# Successive changes to a minibinder against a bacterial SET domain protein

The target is a bacterial SET domain-containing protein, and the sequence used here may represent just one domain of it. The site lies toward its C-terminal end, where helices and adjoining loops present a mixture of charged, polar and hydrophobic side chains.

Target sequence: MLKIISGGSAYGARLITDQPFRRGDVIYHIAGHRLTEVPTYQTIQVGQRAHIEELGVIAYLNHSCQPNTLIDVTRMDVMAVRDIAAGEELNFFYPSTEWEMDRPFICLCGAPQCVRLVAGAKYLSVDTLSRYFINQHIREMIFETLAQTVEVERRA

The binder is a 66-residue minibinder that meets this site with two helices.

Starting sequence: NREEFRFALRLFRLLQRWMRRVIRRIRRRFGGDDPGVAERLIEKVKKFVREQFERIWDLMQAAAQQ

A model of the two together, with the target as the first chain:
């Protein structure tokens, strides 16, 4: 089962599994959520202008630049990207769903590949983003941004 | 596999530059006199490039997982 643990992390609460998972396992299926156009720190983006709220325990998934899960919003599944031990904190790469976050923050992991500022995919290079699972709506928004750059550069 | 990743990233950058050049050309030829034609052609180019972008993205992802 998935358990919410308050405190004990740099981000406050964290989501822990009490059972192991193998790479590729579906950990959680997202159901009972509600669509909204208003993002908050408790929503997950699922389309270019669509978010979901009332997420239950997965609202407590923290960010990692080396995540052990992904959220696939086409399938509405949280899936293991590697083997996960019982007792491990679950996390995902926030820019894989979030284009521009309501509440950006600085990642404290210190890894060489750390993105440092977690503010959404908008602020990251294709080079960086292509190393991660990235949802369709984020890939679409990357493409649209690149296609529109000609207009901005011409005016500058 | 890092070499495959770099190759796929190079293909992506080439596709991006090609798209920009083609769109600029269309706007120069048709944008003033035939704006409806320009918009239709640009949308066709964008659709084609979006499809190729997704394929190259999949290649970059597969290479990064090696």
């Amino acid at each position: 089962m998935l358990k919410i643990i308050s405190g004990g992390s740099a981000y406050g609460a964290r989501l822990i599994t009490d059972q192991p998972f193998r790479r590729g396992d579906v950990i959680y299926h997202i159901a009972g959520h509600r669509l909204t156009e208003v993002p908050t720190y408790q929503t997950i983006q699922v389309g270019q202008r669509a978010h979901i709220e009332e997420l239950g325990v997965i609202a407590y998934l923290n960010h990692s630049c080396q995540p052990n899960t992904l959220i696939d919003v086409t399938r509405m599944d949280v899936m293991a990207v590697r083997d996960i031990a019982a007792g491990e904190e679950l996390n995902f790469f926030y820019p894989s769903t979030e284009w521009e976050m309501d509440r950006p923050f600085i990642c404290l992991c210190g890894a060489p590949q750390c993105v440092r500022l977690v503010a959404g995919a908008k602020y990251l290079s294709v080079d960086t983003l292509s190393r991660y699972f990235i949802n369709q709506h984020i890939r679409e928004m990357i493409f649209e941004t690149l296609a529109q750059t000609v207009e901005v550069e011409r005016r500058a | 596999n890092r070499e495959e990743f770099r190759f796929a990233l190079r293909l992506f950058r080439l596709l991006q530059r090609w798209m920009r050049r083609v769109i600029r050309r269309i706007r120069r030829r048709f944008g003033g006199d035939d704006p409806g034609v320009a918009e239709r052609l640009i949308e066709k180019v964008k659709k084609f490039v979006r499809e190729q972008f997704e394929r190259i993205w999949d290649l970059m992802q597969a290479a990064a997982q090696q």

Every structure and every effect on binding described here comes from computation, not experiment. In each round, a script makes a change to the parent sequence, meaning the best design so far, and the variant replaces that parent only if it is predicted to be better.

## Round 1: Q61K

Binding after Q61K is predicted to be weaker. In the parent sequence, Q61 on helix 2 hydrogen bonds to the target backbone at S130 and Y132. The lysine variant cannot be placed reliably, so its contacts are unknown, although a positive charge may be unwelcome so near the target's R131. The change is dropped.

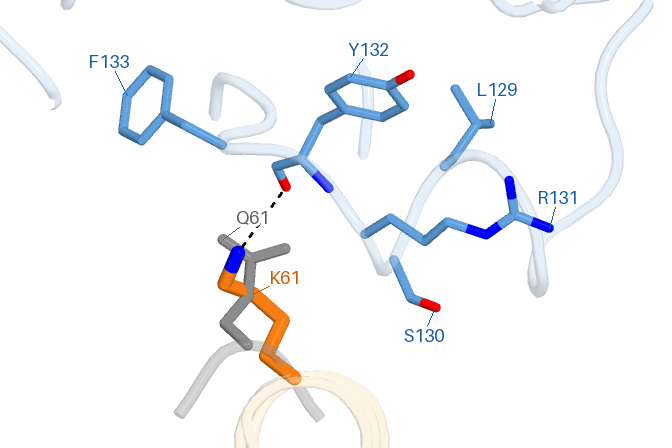
Q61K beside target residues L129 to F133, with the old side chain in gray, the new one in orange and the target's residues in blue. Each close-up shows one of several predicted models, with close polar atoms joined by dashes; only those that persist from model to model count as bonds in the text.

## Round 2: R2E

In the model, R2E appears to boost binding greatly. R2, at the start of helix 1, has no lasting contact with the target, whereas glutamate forms a salt bridge with the target's R131. The binder's R6 also gains a salt bridge with target D127, despite coming close to the like charge of R131. The charge reversal plausibly anchors this end of the helix, and R2E enters the parent sequence.

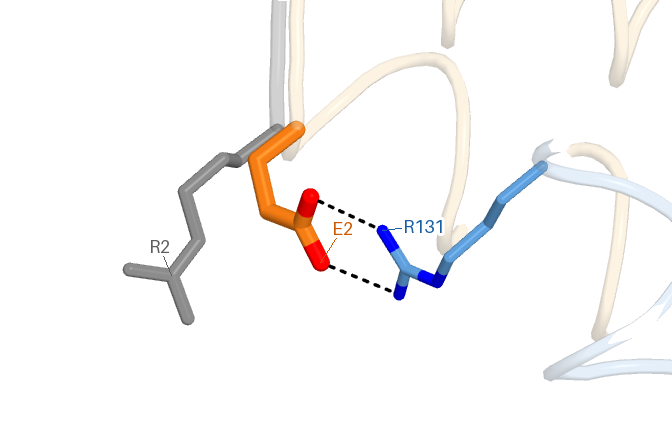
R2E beside target residue R131.

## Round 3: E2K

E2K is expected to strongly disfavor complex formation. Lysine finds no stable partner, and the salt bridges from binder E2 to target R131 and from binder R6 to target D127 both disappear. Restoring a positive charge seems to undo what glutamate achieves, so E2 stays.

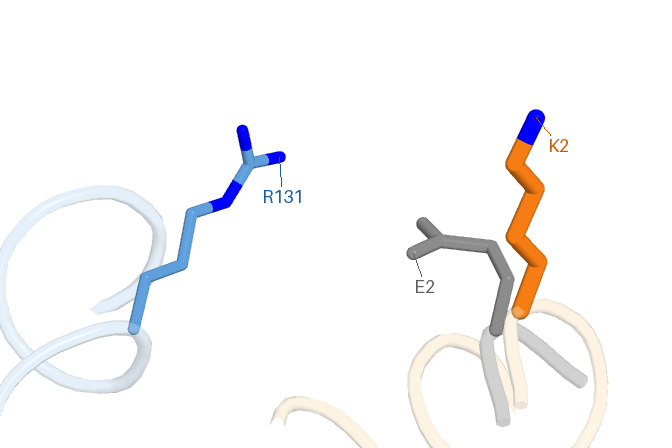
E2K beside target residue R131.

## Round 4: R20Y

Predicted binding after R20Y is about the same. R20 on helix 1 rests against the target's V150 and forms a salt bridge with its E153. Tyrosine lies against both, while binder A64 gains contact with target R131. The added packing may offset the lost charge pair, and the parent sequence stands.

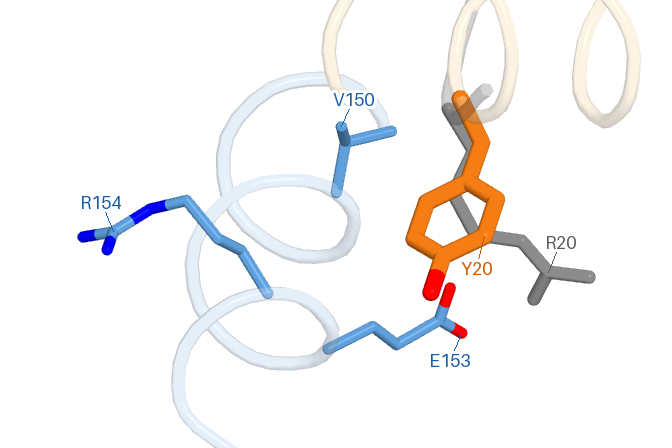
R20Y with target residues V150, E153 and R154.

## Round 5: E2Q

By the calculation, E2Q appears to compromise binding. Glutamine has nearly the shape of glutamate but no charge, and it only grazes the target's R131. Binder R6 loses its salt bridge with target D127, and binder K46 loses contact with target A147. Shape alone seems insufficient at position 2, and the change is discarded.

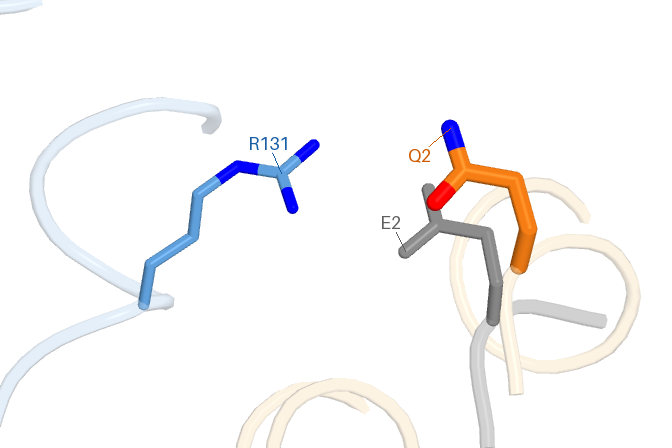
E2Q beside target residue R131.

## Round 6: E2T

E2T is predicted to disfavor complex formation. Threonine, short and neutral, makes no persistent contact in place of the salt bridge to target R131, and binder R6 again parts from target D127. It probably lacks both the reach and the charge to secure the start of helix 1. E2 is kept.

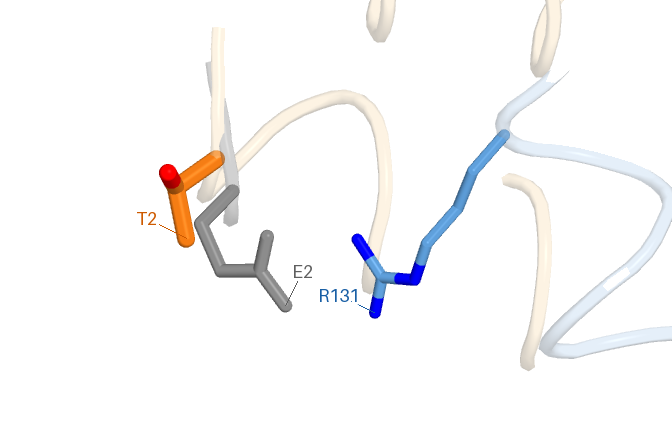
E2T beside target residue R131.

## Round 7: E2D

Computed binding after E2D is weaker. Aspartate keeps the negative charge but is one methylene shorter, and it fails to hold the target's R131. The pairing of binder R6 with target D127 goes too. This suggests that position 2 needs length as well as charge, and glutamate remains.

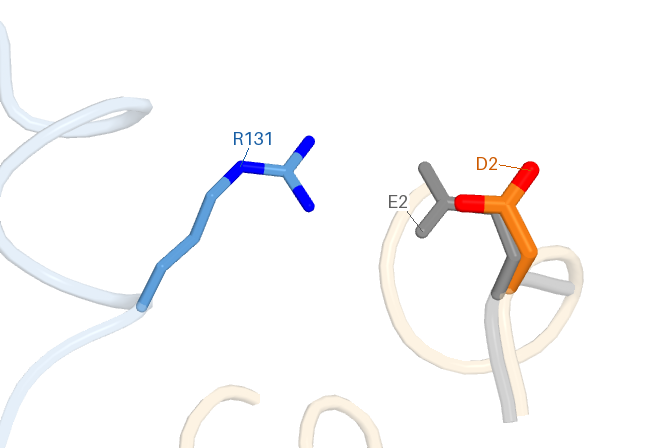
E2D beside target residue R131.

## Round 8: W57R

In the model, W57R appears to compromise binding severely. W57 on helix 2 nestles among the target's L129, S130, I134, R139 and I142, a largely hydrophobic patch suited to a broad indole ring. The arginine variant yields no trustworthy binding arrangement. Lost packing and a positive charge beside target R139 are plausible causes, and tryptophan is retained.

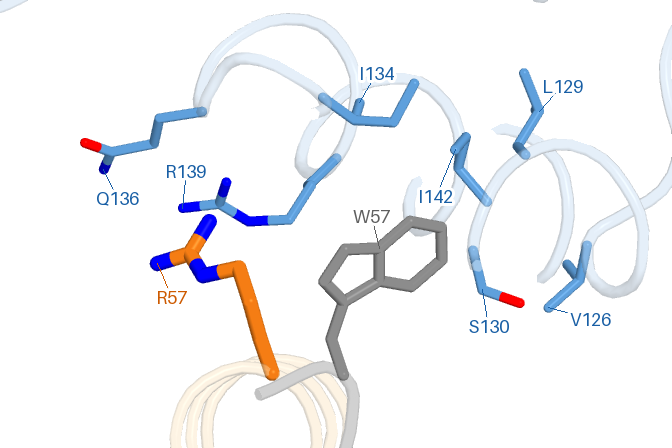
W57R, with the variant laid onto the parent's pose, among target residues V126, L129, S130, I134, Q136, R139 and I142.

## Round 9: A64G

A64G is expected to disfavor complex formation. A64, near the end of helix 2, only brushes the target's S130 and R131, and glycine keeps no regular contact. Elsewhere, binder M19 loses target A147 while binder Q16 gains target L146. These small shifts explain little, so glycine's tendency to loosen helices may be responsible. Alanine stays.

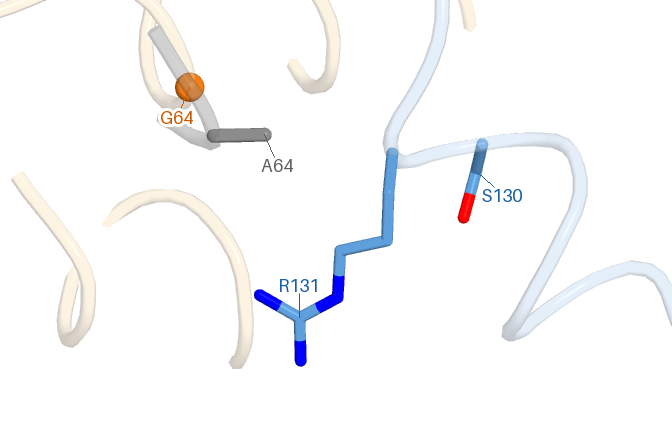
A64G with target residues S130 and R131.

## Round 10: F12G

Binding after F12G is predicted to be about the same. F12 on helix 1 lies against the target's V126 and L146, and glycine gives up that packing. Binder Q16 comes into contact with L146, which may partly compensate, but the contacts do not fully explain why losing so large a ring is tolerated. The parent sequence keeps F12.

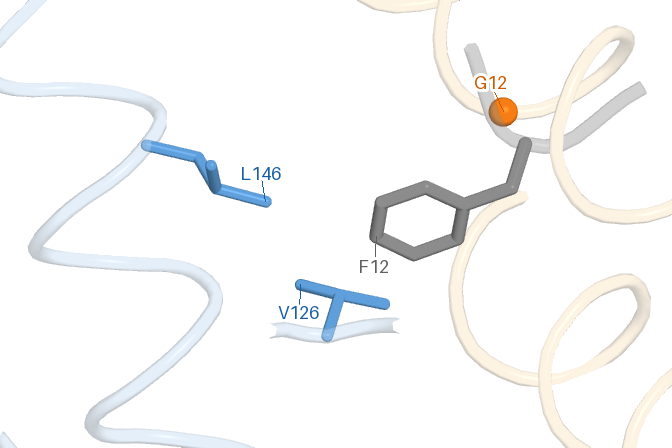
F12G with target residues V126 and L146.

## Round 11: R20H

By the calculation, R20H appears to boost binding. Histidine gives up arginine's salt bridge with target E153, but stays against V150 and adds a hydrogen bond to the target backbone at L146. Binder Q16 also settles against L146. The compact ring may place a polar group where the longer arginine and tyrosine do not. R20H joins R2E in the parent sequence.

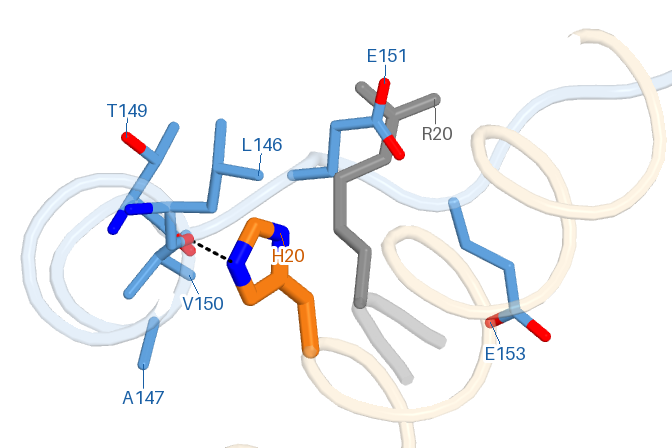
R20H with target residues L146, A147, T149, V150, E151 and E153.

## Round 12: R17H

R17H is predicted to leave complex formation essentially unaffected. Neither arginine nor histidine at this helix 1 position engages the target consistently, so there is probably little to gain or lose. The change is not carried forward.

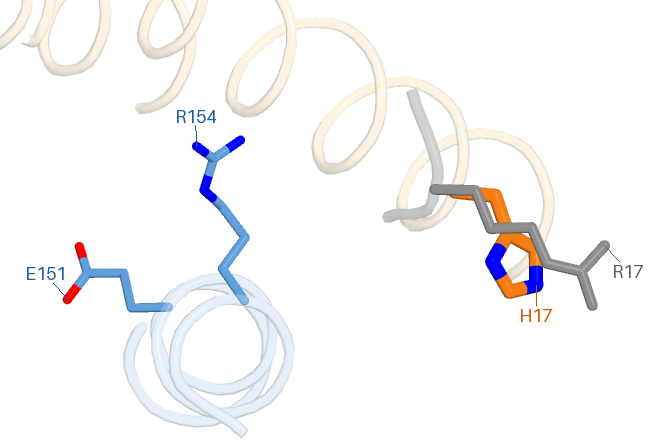
R17H with target residues E151 and R154.

## Round 13: M60I

Modelled binding after M60I is much weaker. M60 on helix 2 spans the target's V126 and S130, whereas isoleucine reaches only S130. Binder F5 also loses its contact with S130. Both side chains are hydrophobic, so the cost likely comes from exchanging a long, flexible chain for a shorter, branched one. Methionine is retained.

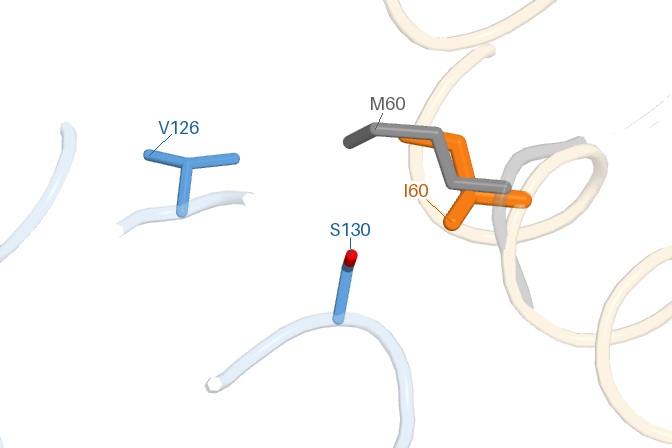
M60I with target residues V126 and S130.

## Round 14: R17Q

In the model, R17Q appears to be roughly neutral. Like arginine and histidine, glutamine makes no sustained contact with the target, which supports the view that position 17 lies outside the working interface. The parent sequence is unchanged.

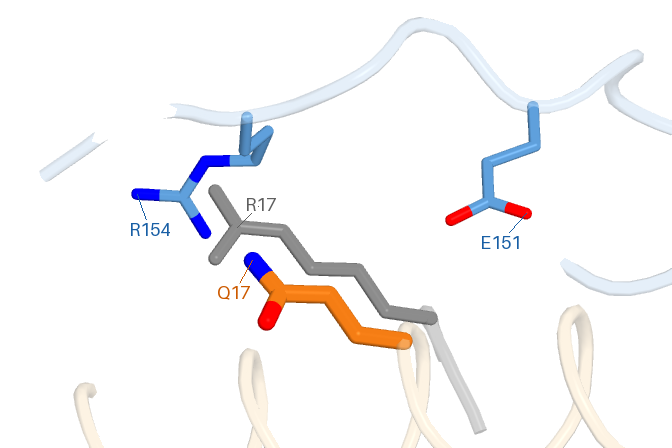
R17Q with target residues E151 and R154.

## Round 15: Q61Y

Q61Y is expected to favor complex formation. Tyrosine trades glutamine's hydrogen bonds to the target backbone for packing against R131, Y132 and F133. Along helix 2, binder Q65 gains a hydrogen bond to the backbone of target R131 and binder R50 meets target E140, while binder E54 loses its packing against target R139. An uncharged ring seems to suit this partly aromatic stretch better than glutamine or lysine does. Q61Y is carried forward.

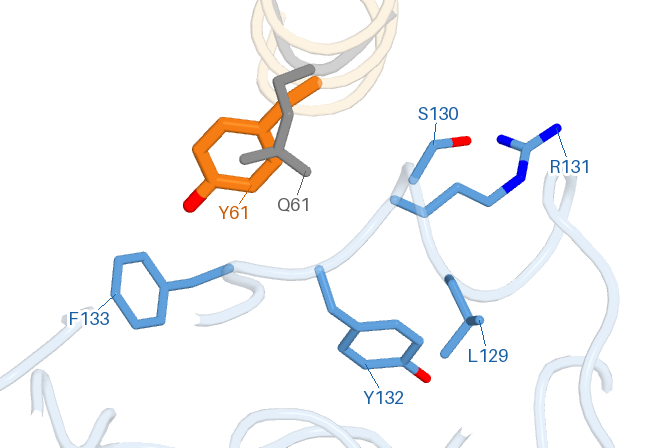
Q61Y beside target residues L129 to F133.

## Round 16: K46L

Computed binding after K46L is about the same. K46 on helix 2 leans on the target's F143 and A147, and leucine keeps only F143. Packing is gained between binder H20, R27 and E54 and target V150, E151 and R139, respectively. Lysine probably contributes through its hydrocarbon stem, for which leucine can substitute. K46 stays.

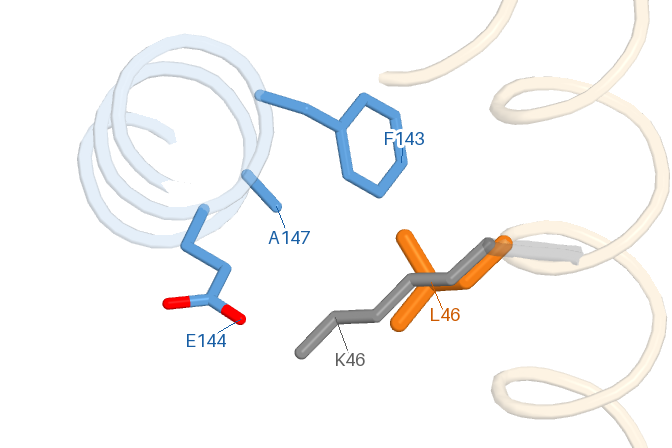
K46L with target residues F143, E144 and A147.

## Round 17: F5H

By the calculation, F5H appears to be close to neutral. F5 on helix 1 sits against the target's D127, S130 and R131. Histidine still packs against D127 and R131 and forms hydrogen bonds with S130 and R131, while binder L9 reaches target V126. The new bonds may only repay the cost of removing a polar ring from water. Phenylalanine is kept.

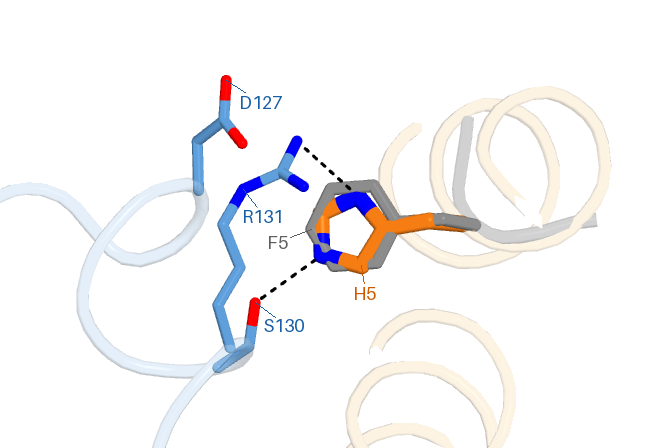
F5H with target residues D127, S130 and R131.

## Round 18: Q65N

Q65N is predicted to leave complex formation largely unaffected. At the end of helix 2, either amide hydrogen bonds to the backbone of target R131, so the shorter side chain seems to serve equally well. The change is not adopted.

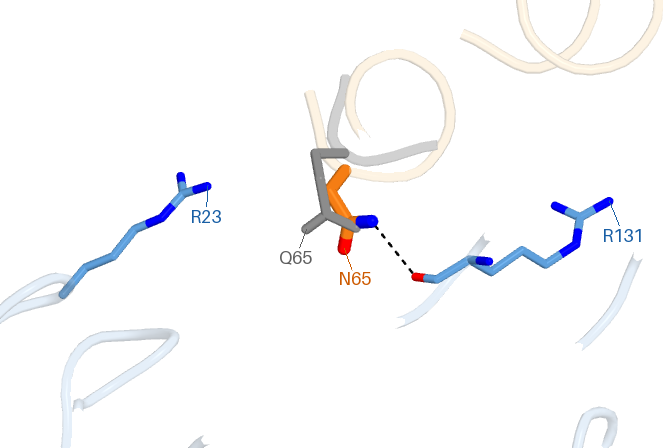
Q65N with target residues R23 and R131.

## The resulting design and the target's preferences

The best design is R2E+R20H+Q61Y. It is predicted to bind far better than the starting sequence, and its interface is modelled with confidence.

Final sequence: NEEEFRFALRLFRLLQRWMHRVIRRIRRRFGGDDPGVAERLIEKVKKFVREQFERIWDLMYAAAQQ

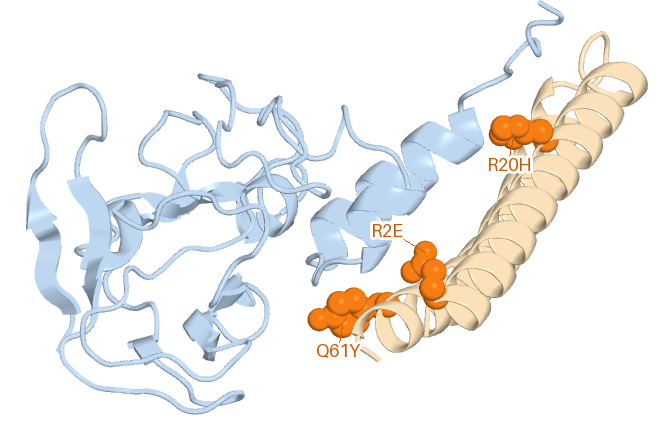
The whole final complex, with the target in pale blue, the binder in pale orange and the side chains changed by R2E+R20H+Q61Y as orange spheres.

The predictions favor a binder whose helix 2 supplies large, uncharged side chains: tryptophan at 57 for the target patch around L129, I134 and I142, methionine at 60 to reach target V126, and tyrosine at 61 against target R131 to F133. Binder M19, V49 and F53 gather around target F143, although their importance is untested.

On helix 1, the predictions favor glutamate at 2, with the charge and length to pair with target R131, and histidine at 20, which bonds to the target backbone at L146. Binder positions 5, 12, 17, 46 and 65 tolerate the changes tried without clear gain.

The predictions argue against positive charge at binder positions 2, 57 and 61, neutral or shortened substitutes for glutamate at 2, isoleucine at 60, and glycine at 64.